A glutamate juts from a helix of L-fucose mutarotase from Histophilus somni, placing a negative charge beside a hydrophobic patch and the edge of a β-sheet. This surface is the target for a 66-residue minibinder.

Target sequence: MLKGIHPAISPDLLKILAEMGHGDELVLSDAHFPAHQLHHKVVRADGISINSLLTGIAPLFEFDTYTEAPLIMMQAVEGDSLDPAVEQSYLQTIKSAVGNVPKLARMDRFAFYERAKQAYAVVITGETAKYGNIIIKKGVTPVK

Starting binder: GYYDYYYDNILFYYEDENYYYYAYEMGDLLVFEPRDKKTGNIISAYFDPDDREELEEYIREYLRRQ

Predicted structure:
């Protein structure tokens, strides 16, 4: 346990966060996401919600400002619907941690899966919210 | 329509050849949301409720730049 590091962040996840460079992306996937099939680097966060992870990650993570949107989620498939409370909860968690709300992109399921394959890593979580997967893009960490 | 979430308080709507443009209230945020007609992809920008003039200026600049 380290001072200033949220308990939801495992040593493996902390290593991933530190290794990521400018423009690298991290998938925080719901429990249904086929992480092990889609990606070679999977960190498991079983039983941990995406909001708990975002609470711990956001203070450590500079969101990219050179992209149009550093937060990426998927659209519902045709015939299904989104629960806006899921998105609202993630945005409120980030706002509480960093004081602003980064831009969010939504794309179709196929495009989201293709983007997830190119990520630096996938964190498979215990999140059960439908369409709750989110990709976050790392920016340049300021040095004081 | 084809989109799966509710726009209870639509503040702005516009449409050109390539995009739908929505602005609406979502919880304690104002949202501006261009939506690509071909892909359905969206980009959402967020503003505090007290920043209505900032939202309006952002929309004006965004549309002028397209």
């Amino acid at each position: 346990m380290l001072k200033g590091i949220h308990p939801a962040i495992s040593p493996d996840l902390l290593k991933i966060l530190a290794e990521m460079g400018h423009g690298d992306e991290l998938v925080l996937s719901d429990a249904h996401f086929p992480a092990h099939q889609l990606h070679h680097k999977v960190v498991r966060a079983d039983g941990i919600s995406i909001n708990s992870l975002l609470t711990g990650i956001a203070p450590l993570f500079e969101f990219d400002t050179y992209t149009e949107a550093p937060l990426i989620m998927m659209q519902a498939v045709e015939g299904d619907s989104l629960d806006p409370a899921v998105e609202q909860s993630y945005l409120q968690t980030i706002k509480s941690a960093v004081g602003n709300v980064p831009k969010l992109a939504r794309m179709d399921r196929f495009a989201f899966y293709e983007r997830a394959k190119q990520a630096y890593a996938v964190v498979i979580t215990g999140e059960t919210a439908k369409y709750g997967n989110i990709i976050i893009k790392k920016g340049v960490t300021p040095v004081k | 329509g084809y989109y799966d979430y509710y726009y209870d308080n639509i503040l702005f709507y516009y449409e050109d050849e390539n995009y739908y443009y929505y602005a609406y209230e979502m919880g304690d945020l104002l949202v501006f949301e261009p939506r690509d007609k071909k892909t359905g992809n969206i980009i959402s920008a967020y503003f505090d409720p007290d920043d209505r003039e900032e939202l309006e200026e952002y929309i004006r600049e965004y549309l002028r730049r397209q």

Every structure and outcome here is computed, so the verdicts reflect predicted interfaces rather than measured affinities.

That glutamate is the target's Glu87. In the starting model, binder Met26 rests against it and binder Tyr46 hydrogen-bonds to it. The binder's fourth strand pairs with a target strand, through backbone bonds from Ile42 and Ser44 to target Arg106 and Leu104. Each variant is built on and compared with the reference, the best design so far.

## Variant 1: positions 2 and 26

Arginine in place of Tyr2 and serine in place of Met26 make the design rank far worse. Tyr2, in the first helix, has no regular target partner, but Met26, on the second strand, lies against target Glu87 and Gln88. Serine may be too small to cover them, although the variant has no reliable binding mode and either substitution could be responsible.

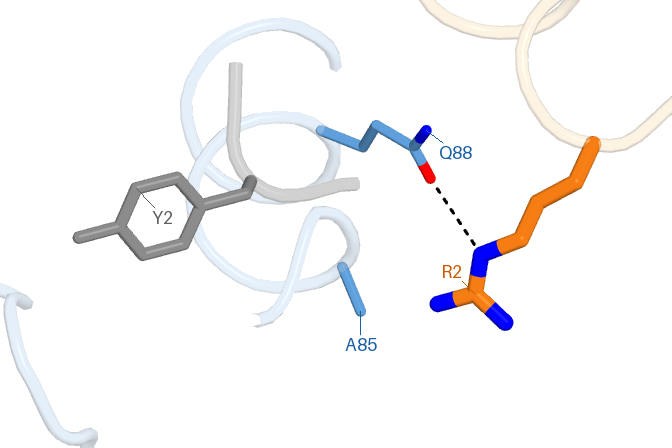
Arginine (orange) in place of Tyr2 (gray), with the old binder overlaid on the new pose and target Ala85 and Gln88 in blue. Throughout, dashed lines are the polar contacts of just the one model drawn; the discussion ignores those that don't recur across predictions.

## Variant 2: positions 42, 44 and 58

With tyrosine in place of both Ile42 and Ser44, and arginine in place of Tyr58, the design is expected to be a much weaker binder. In the reference, the first two make the strand pairing and Tyr58 hydrogen-bonds to target Lys103. The variant cannot be placed with confidence. Two rings might crowd the paired strands, or arginine might repel the lysine.

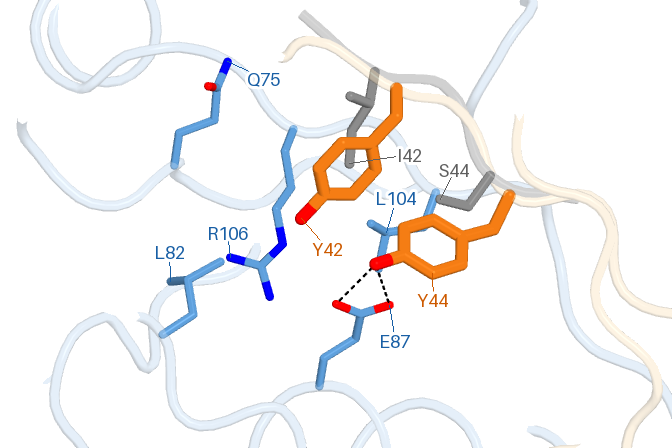
Tyrosines in place of Ile42 and Ser44, with target Gln75, Leu104 and Arg106.

## Variant 3: positions 41, 42 and 46

Methionine in place of Asn41, leucine in place of Ile42 and isoleucine in place of Tyr46 are together predicted to be severely damaging. Asn41 and Ile42 ordinarily touch target Met107 and Arg106, while Tyr46 bonds to target Glu87 and nestles against Leu91, Val101 and Leu104. No convincing complex emerges, and the three effects cannot be separated.

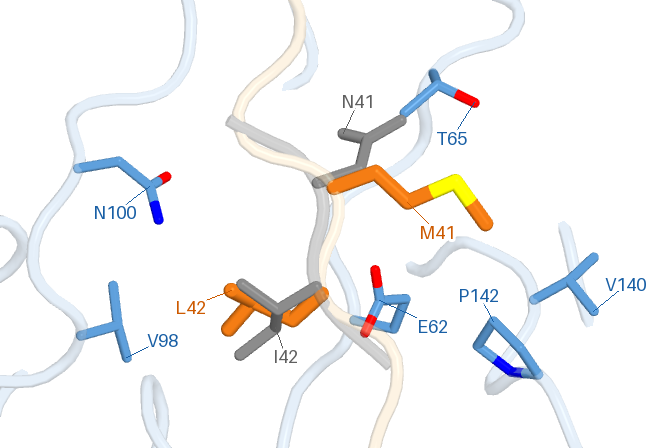
Methionine in place of Asn41 and leucine in place of Ile42, with the old binder overlaid on the new pose and target Glu62, Thr65 and Val98.

## Variant 4: positions 8 and 26

Glutamine in place of Asp8 and leucine in place of Met26 make the design rank far better. Loop position 8 has no steady target contact before or after. Leu26 covers target Glu87 and Gln88 as methionine does, and binder Tyr6 now leans on Glu87 and hydrogen-bonds to it. The branched, less flexible leucine may fit this helix more snugly. Both substitutions enter the reference.

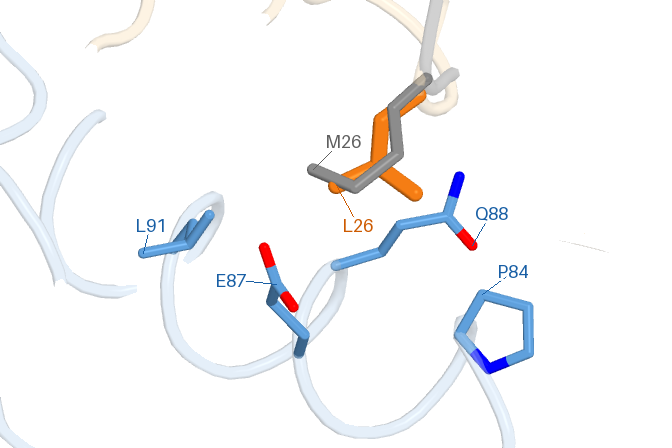
Leucine in place of Met26, with target Pro84, Glu87, Gln88 and Leu91.

## Variant 5: positions 27, 40 and 43

A design with serine in place of Gly27, methionine in place of Gly40 and tyrosine in place of Ile43 is predicted to bind far worse. In the reference, Gly27 grazes target Gln88, the Gly40 backbone bonds to target Gln75, and Ile43 sits among target Glu68, Lys103 and Ala105. All three substitutions add bulk, so crowding is plausible, but the model is too uncertain to show where.

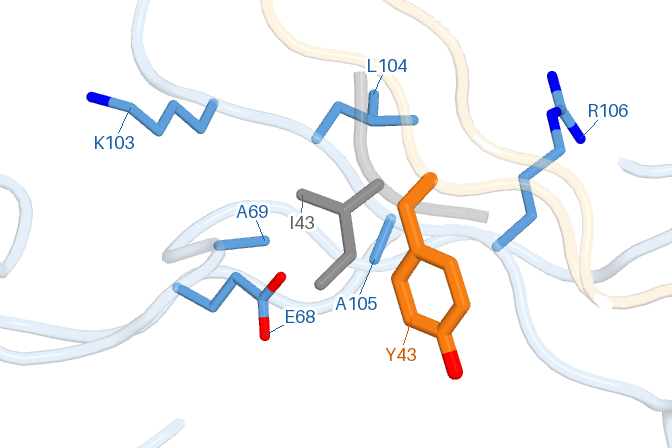
Tyrosine in place of Ile43, with target Glu68, Lys103 and Ala105.

## Variant 6: position 46

On its own, isoleucine in place of Tyr46 ranks far worse, leaving no dependable docking arrangement. Isoleucine is hydrophobic, but it has no hydroxyl for target Glu87 and less reach across Leu91, Val101 and Leu104. Tyrosine probably suits this spot because it serves polar and greasy neighbors at once. This substitution could by itself account for variant 3.

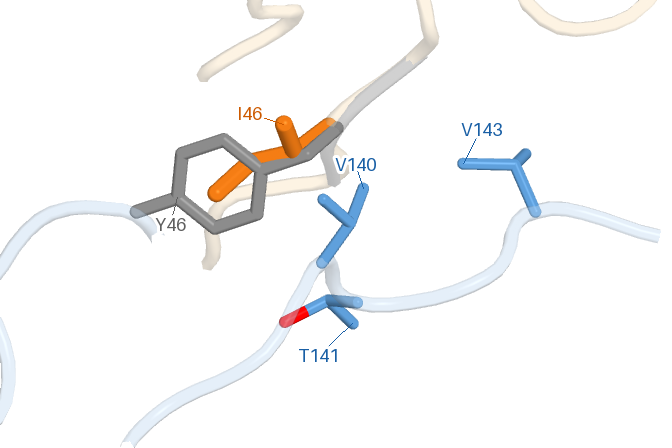
Isoleucine in place of Tyr46, with the old binder overlaid on the new pose and target Val140, Thr141 and Val143.

## Variant 7: position 40

Glutamine in place of Gly40 is expected to give a weaker binder. The backbone bond to target Gln75 survives, and binder Tyr2 and Tyr5 add contacts around target Gln75, Ser81 and Leu82, so the contacts do not explain the decline. Perhaps the fourth strand benefits from glycine's backbone freedom here.

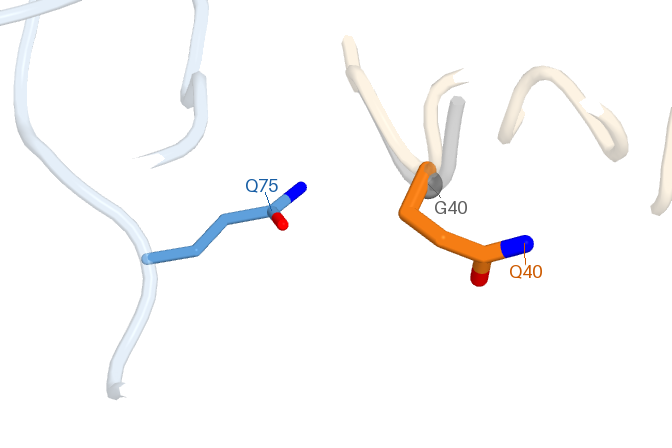
Glutamine in place of Gly40, with target Gln75.

## Variant 8: position 35

With histidine in place of Arg35, the design ranks slightly better. The arginine, on the third strand, only brushes target Gln75, and histidine makes no lasting contact, leaving the small gain without a clear explanation. His35 is carried forward.

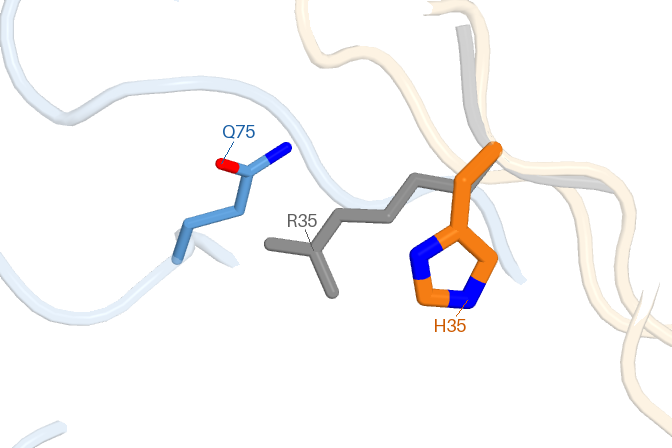
Histidine in place of Arg35, with target Gln75.

## Variant 9: positions 18, 42 and 45

Lysine in place of Asn18, serine in place of Ile42 and valine in place of Ala45 are together predicted to be advantageous. Ser42 keeps the backbone pairing with target Arg106 and adds a hydrogen bond to Gln75, which isoleucine's side chain cannot offer. Val45 rests on target Lys103 as alanine does, and loop position 18 stays out of the interface. Binder Asn41 picks up contact with target Met107, while Tyr58 loses its bond to target Lys103. Serine's new bond may help, though it is not tested alone. All three join the reference.

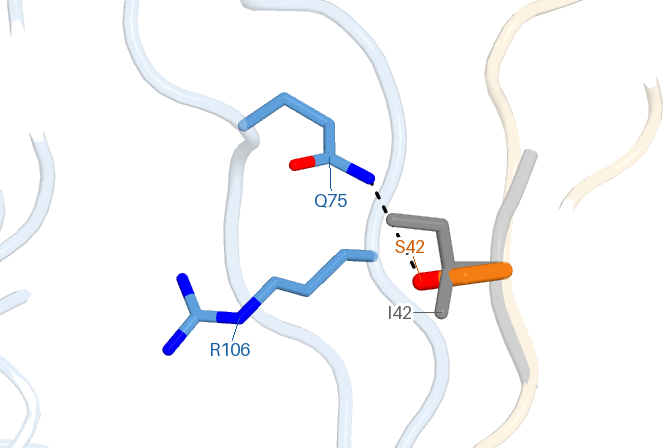
Serine in place of Ile42, with target Gln75 and Arg106.

## Variant 10: positions 5 and 46

Phenylalanine in place of Tyr5 and leucine in place of Tyr46 yield a design predicted to bind far worse, with no trustworthy placement on the target. Tyr5 only skims target Leu82, so suspicion falls on position 46. Like isoleucine, leucine can neither bond to target Glu87 through its side chain nor lay a ring over the hydrophobic patch.

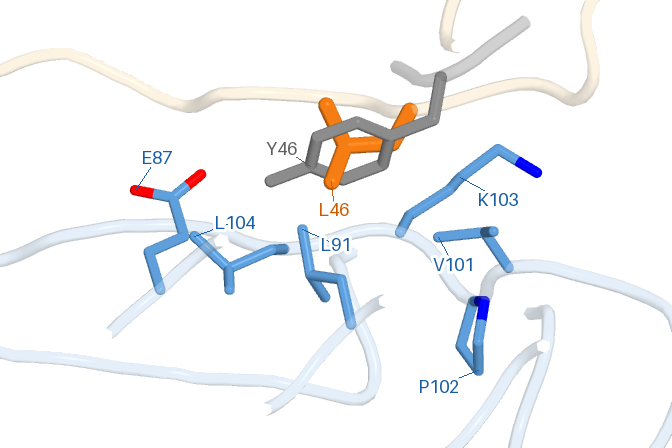
Leucine in place of Tyr46, with target Glu87, Leu91, Val101 and Leu104.

## Variant 11: position 26

Putting methionine back in place of Leu26 makes the design rank worse. Contact with target Glu87 and Gln88 remains, but Pro84 is no longer covered, and binder Leu29 loses touch with target Leu91. This isolates a preference for leucine, probably a matter of shape, and suggests that it contributes to the gain in variant 4.

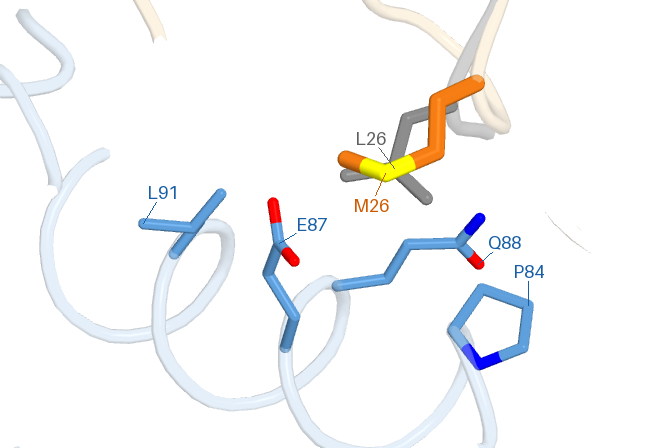
Methionine in place of Leu26, with target Pro84, Glu87, Gln88 and Leu91.

## Variant 12: positions 6 and 58

With glutamate in place of Tyr6 and glutamine in place of Tyr58, a weaker binder is expected. Tyr6 covers target Leu82 and Pro84 and bonds to Glu87, whereas glutamate bonds only to target Ser81. Binder Asp4 and Tyr5 take up contact with Leu82, but Ser42 and Ile43 let go of target Gln75 and Glu68. Position 58 loses just a faint touch on target Lys103, so trading the ring at position 6 for a charge is the likelier cause.

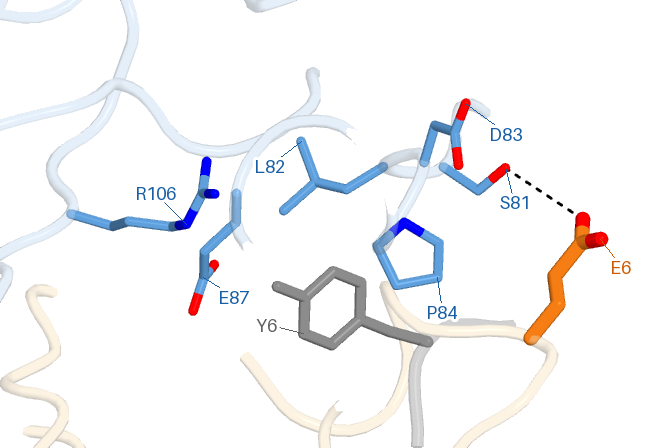
Glutamate in place of Tyr6, with target Ser81, Leu82, Pro84 and Glu87.

## Variant 13: position 29

Phenylalanine in place of Leu29 is predicted to be tolerated, ranking about the same. This third-strand position keeps its hold on target Leu91 and Val101, and the ring extends to Gln92 and Lys95. Binder Tyr2 gains contacts along the target loop from Asp80 to Leu82, while Tyr6 comes off Leu82. Wider contact brings no evident benefit, and the reference keeps leucine.

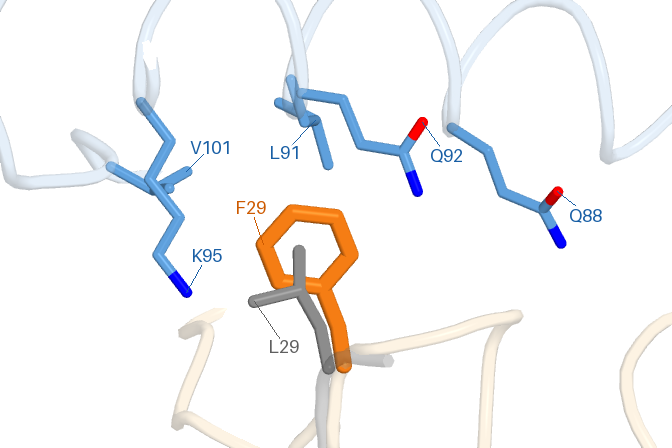
Phenylalanine in place of Leu29, with target Leu91, Gln92, Lys95 and Val101.

## Variant 14: position 40

Tyrosine in place of Gly40 is predicted to be damaging. The backbone still bonds to target Gln75, but the first helix's contacts shift: Tyr6 and Tyr7 gain partners from target Leu82 to Pro84, while Tyr6 loses its bond to target Glu87 and Tyr2 leaves Leu82. Two quite different side chains now fall short here, which suggests a preference for glycine itself.

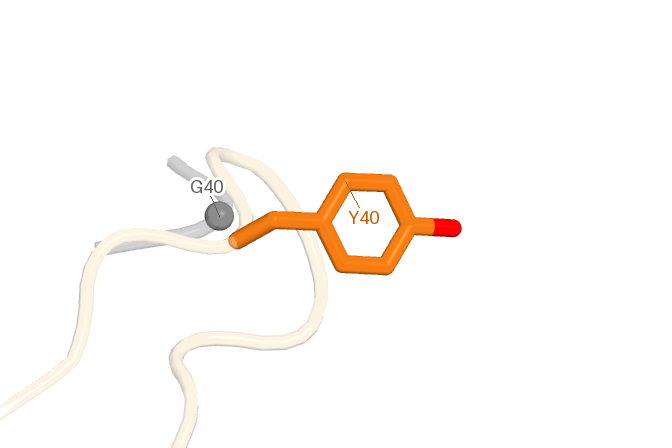
Tyrosine in place of Gly40, with no target residue close enough to draw.

## Variant 15: position 2

The design with phenylalanine in place of Tyr2 ranks about level with the reference. Position 2 stops touching target Leu82 and Leu26 slips off target Pro84, while Leu29 reaches target Lys95. Tyr2's hydroxyl and its contact appear dispensable, but the substitution is not retained.

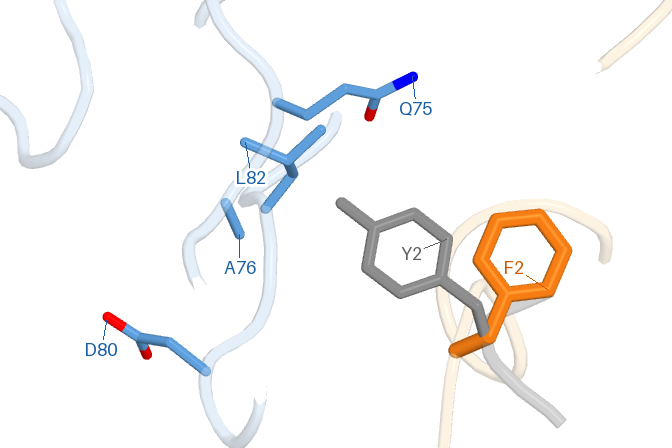
Phenylalanine in place of Tyr2, with target Gln75, Asp80 and Leu82.

## Variant 16: positions 26 and 44

Glutamine in place of Leu26 and tryptophan in place of Ser44 are expected to make a much weaker binder, and no reliable complex is modelled. Glutamine puts a polar amide where leucine covers target Pro84, Glu87 and Gln88. Tryptophan adds great bulk where the backbone pairs with target Leu104. Either could be disruptive.

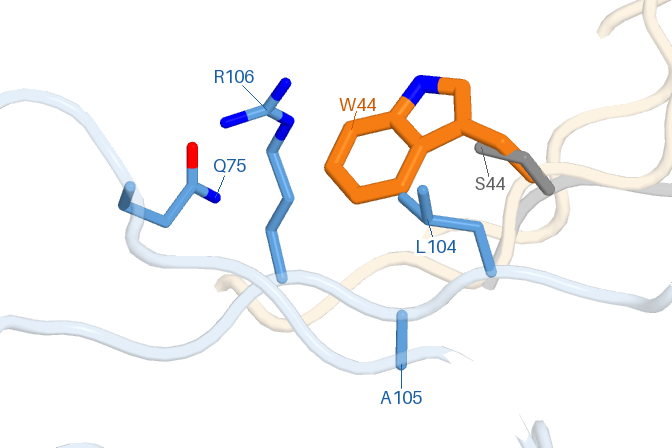
Tryptophan in place of Ser44, with target Leu104, Ala105 and Arg106.

## Variant 17: positions 2, 5 and 42

Combining glutamate in place of Tyr2, phenylalanine in place of Tyr5 and isoleucine in place of Ser42 gives a design that ranks far worse. Ile42 keeps the pairing with target Arg106 but lacks the bond to Gln75. Positions 2 and 5 leave target Leu82, and Tyr6 loses target Leu82, Pro84 and Glu87. Earlier references accommodate Ile42, so the disengaged first helix may matter more, though no single substitution can be blamed.

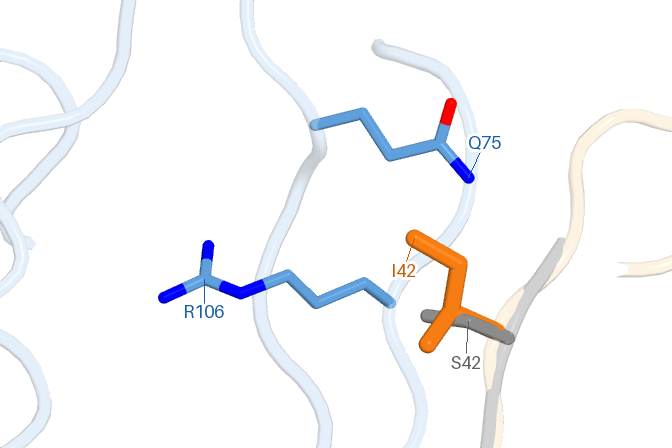
Isoleucine in place of Ser42, with target Gln75 and Arg106.

## What this target wants

The best design is variant 9, which ranks far better than the start and has a confidently predicted interface. It carries Gln8, Lys18, Leu26, His35, Ser42 and Val45.

Final binder: GYYDYYYQNILFYYEDEKYYYYAYELGDLLVFEPHDKKTGNSISVYFDPDDREELEEYIREYLRRQ

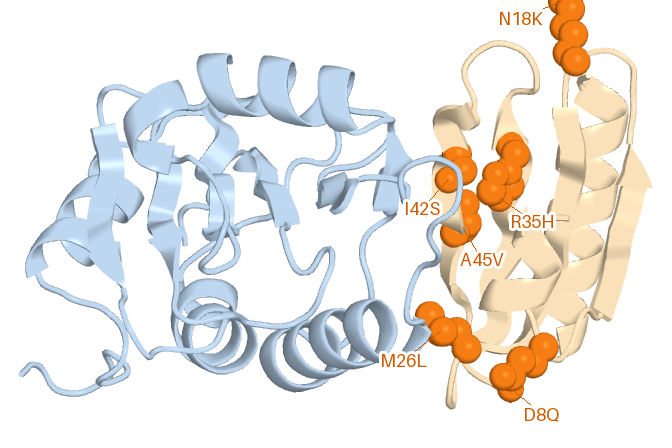
The final complex, with the target pale blue, the binder pale orange and side chains that differ from the start as orange spheres.

The predictions favor a binder that pairs a strand with target Leu104 and Arg106 while covering the neighboring helix. Binder Tyr46 is the clearest requirement, with its ring on target Leu91, Val101 and Leu104 and its hydroxyl at Glu87. Leucine is preferred over methionine at position 26, and position 29 accepts leucine or phenylalanine. Tyrosine at 6 and serine at 42 also look favorable, though that evidence comes from combined substitutions. Binder Asp48 forms a salt bridge with target Lys95 whose value is untested.

The predictions argue against swapping Tyr46 for an aliphatic residue or giving Gly40 a sizeable side chain. More tentatively, they disfavor large rings at binder positions 42 to 44, polar residues at 26, and charges at 2 and 6.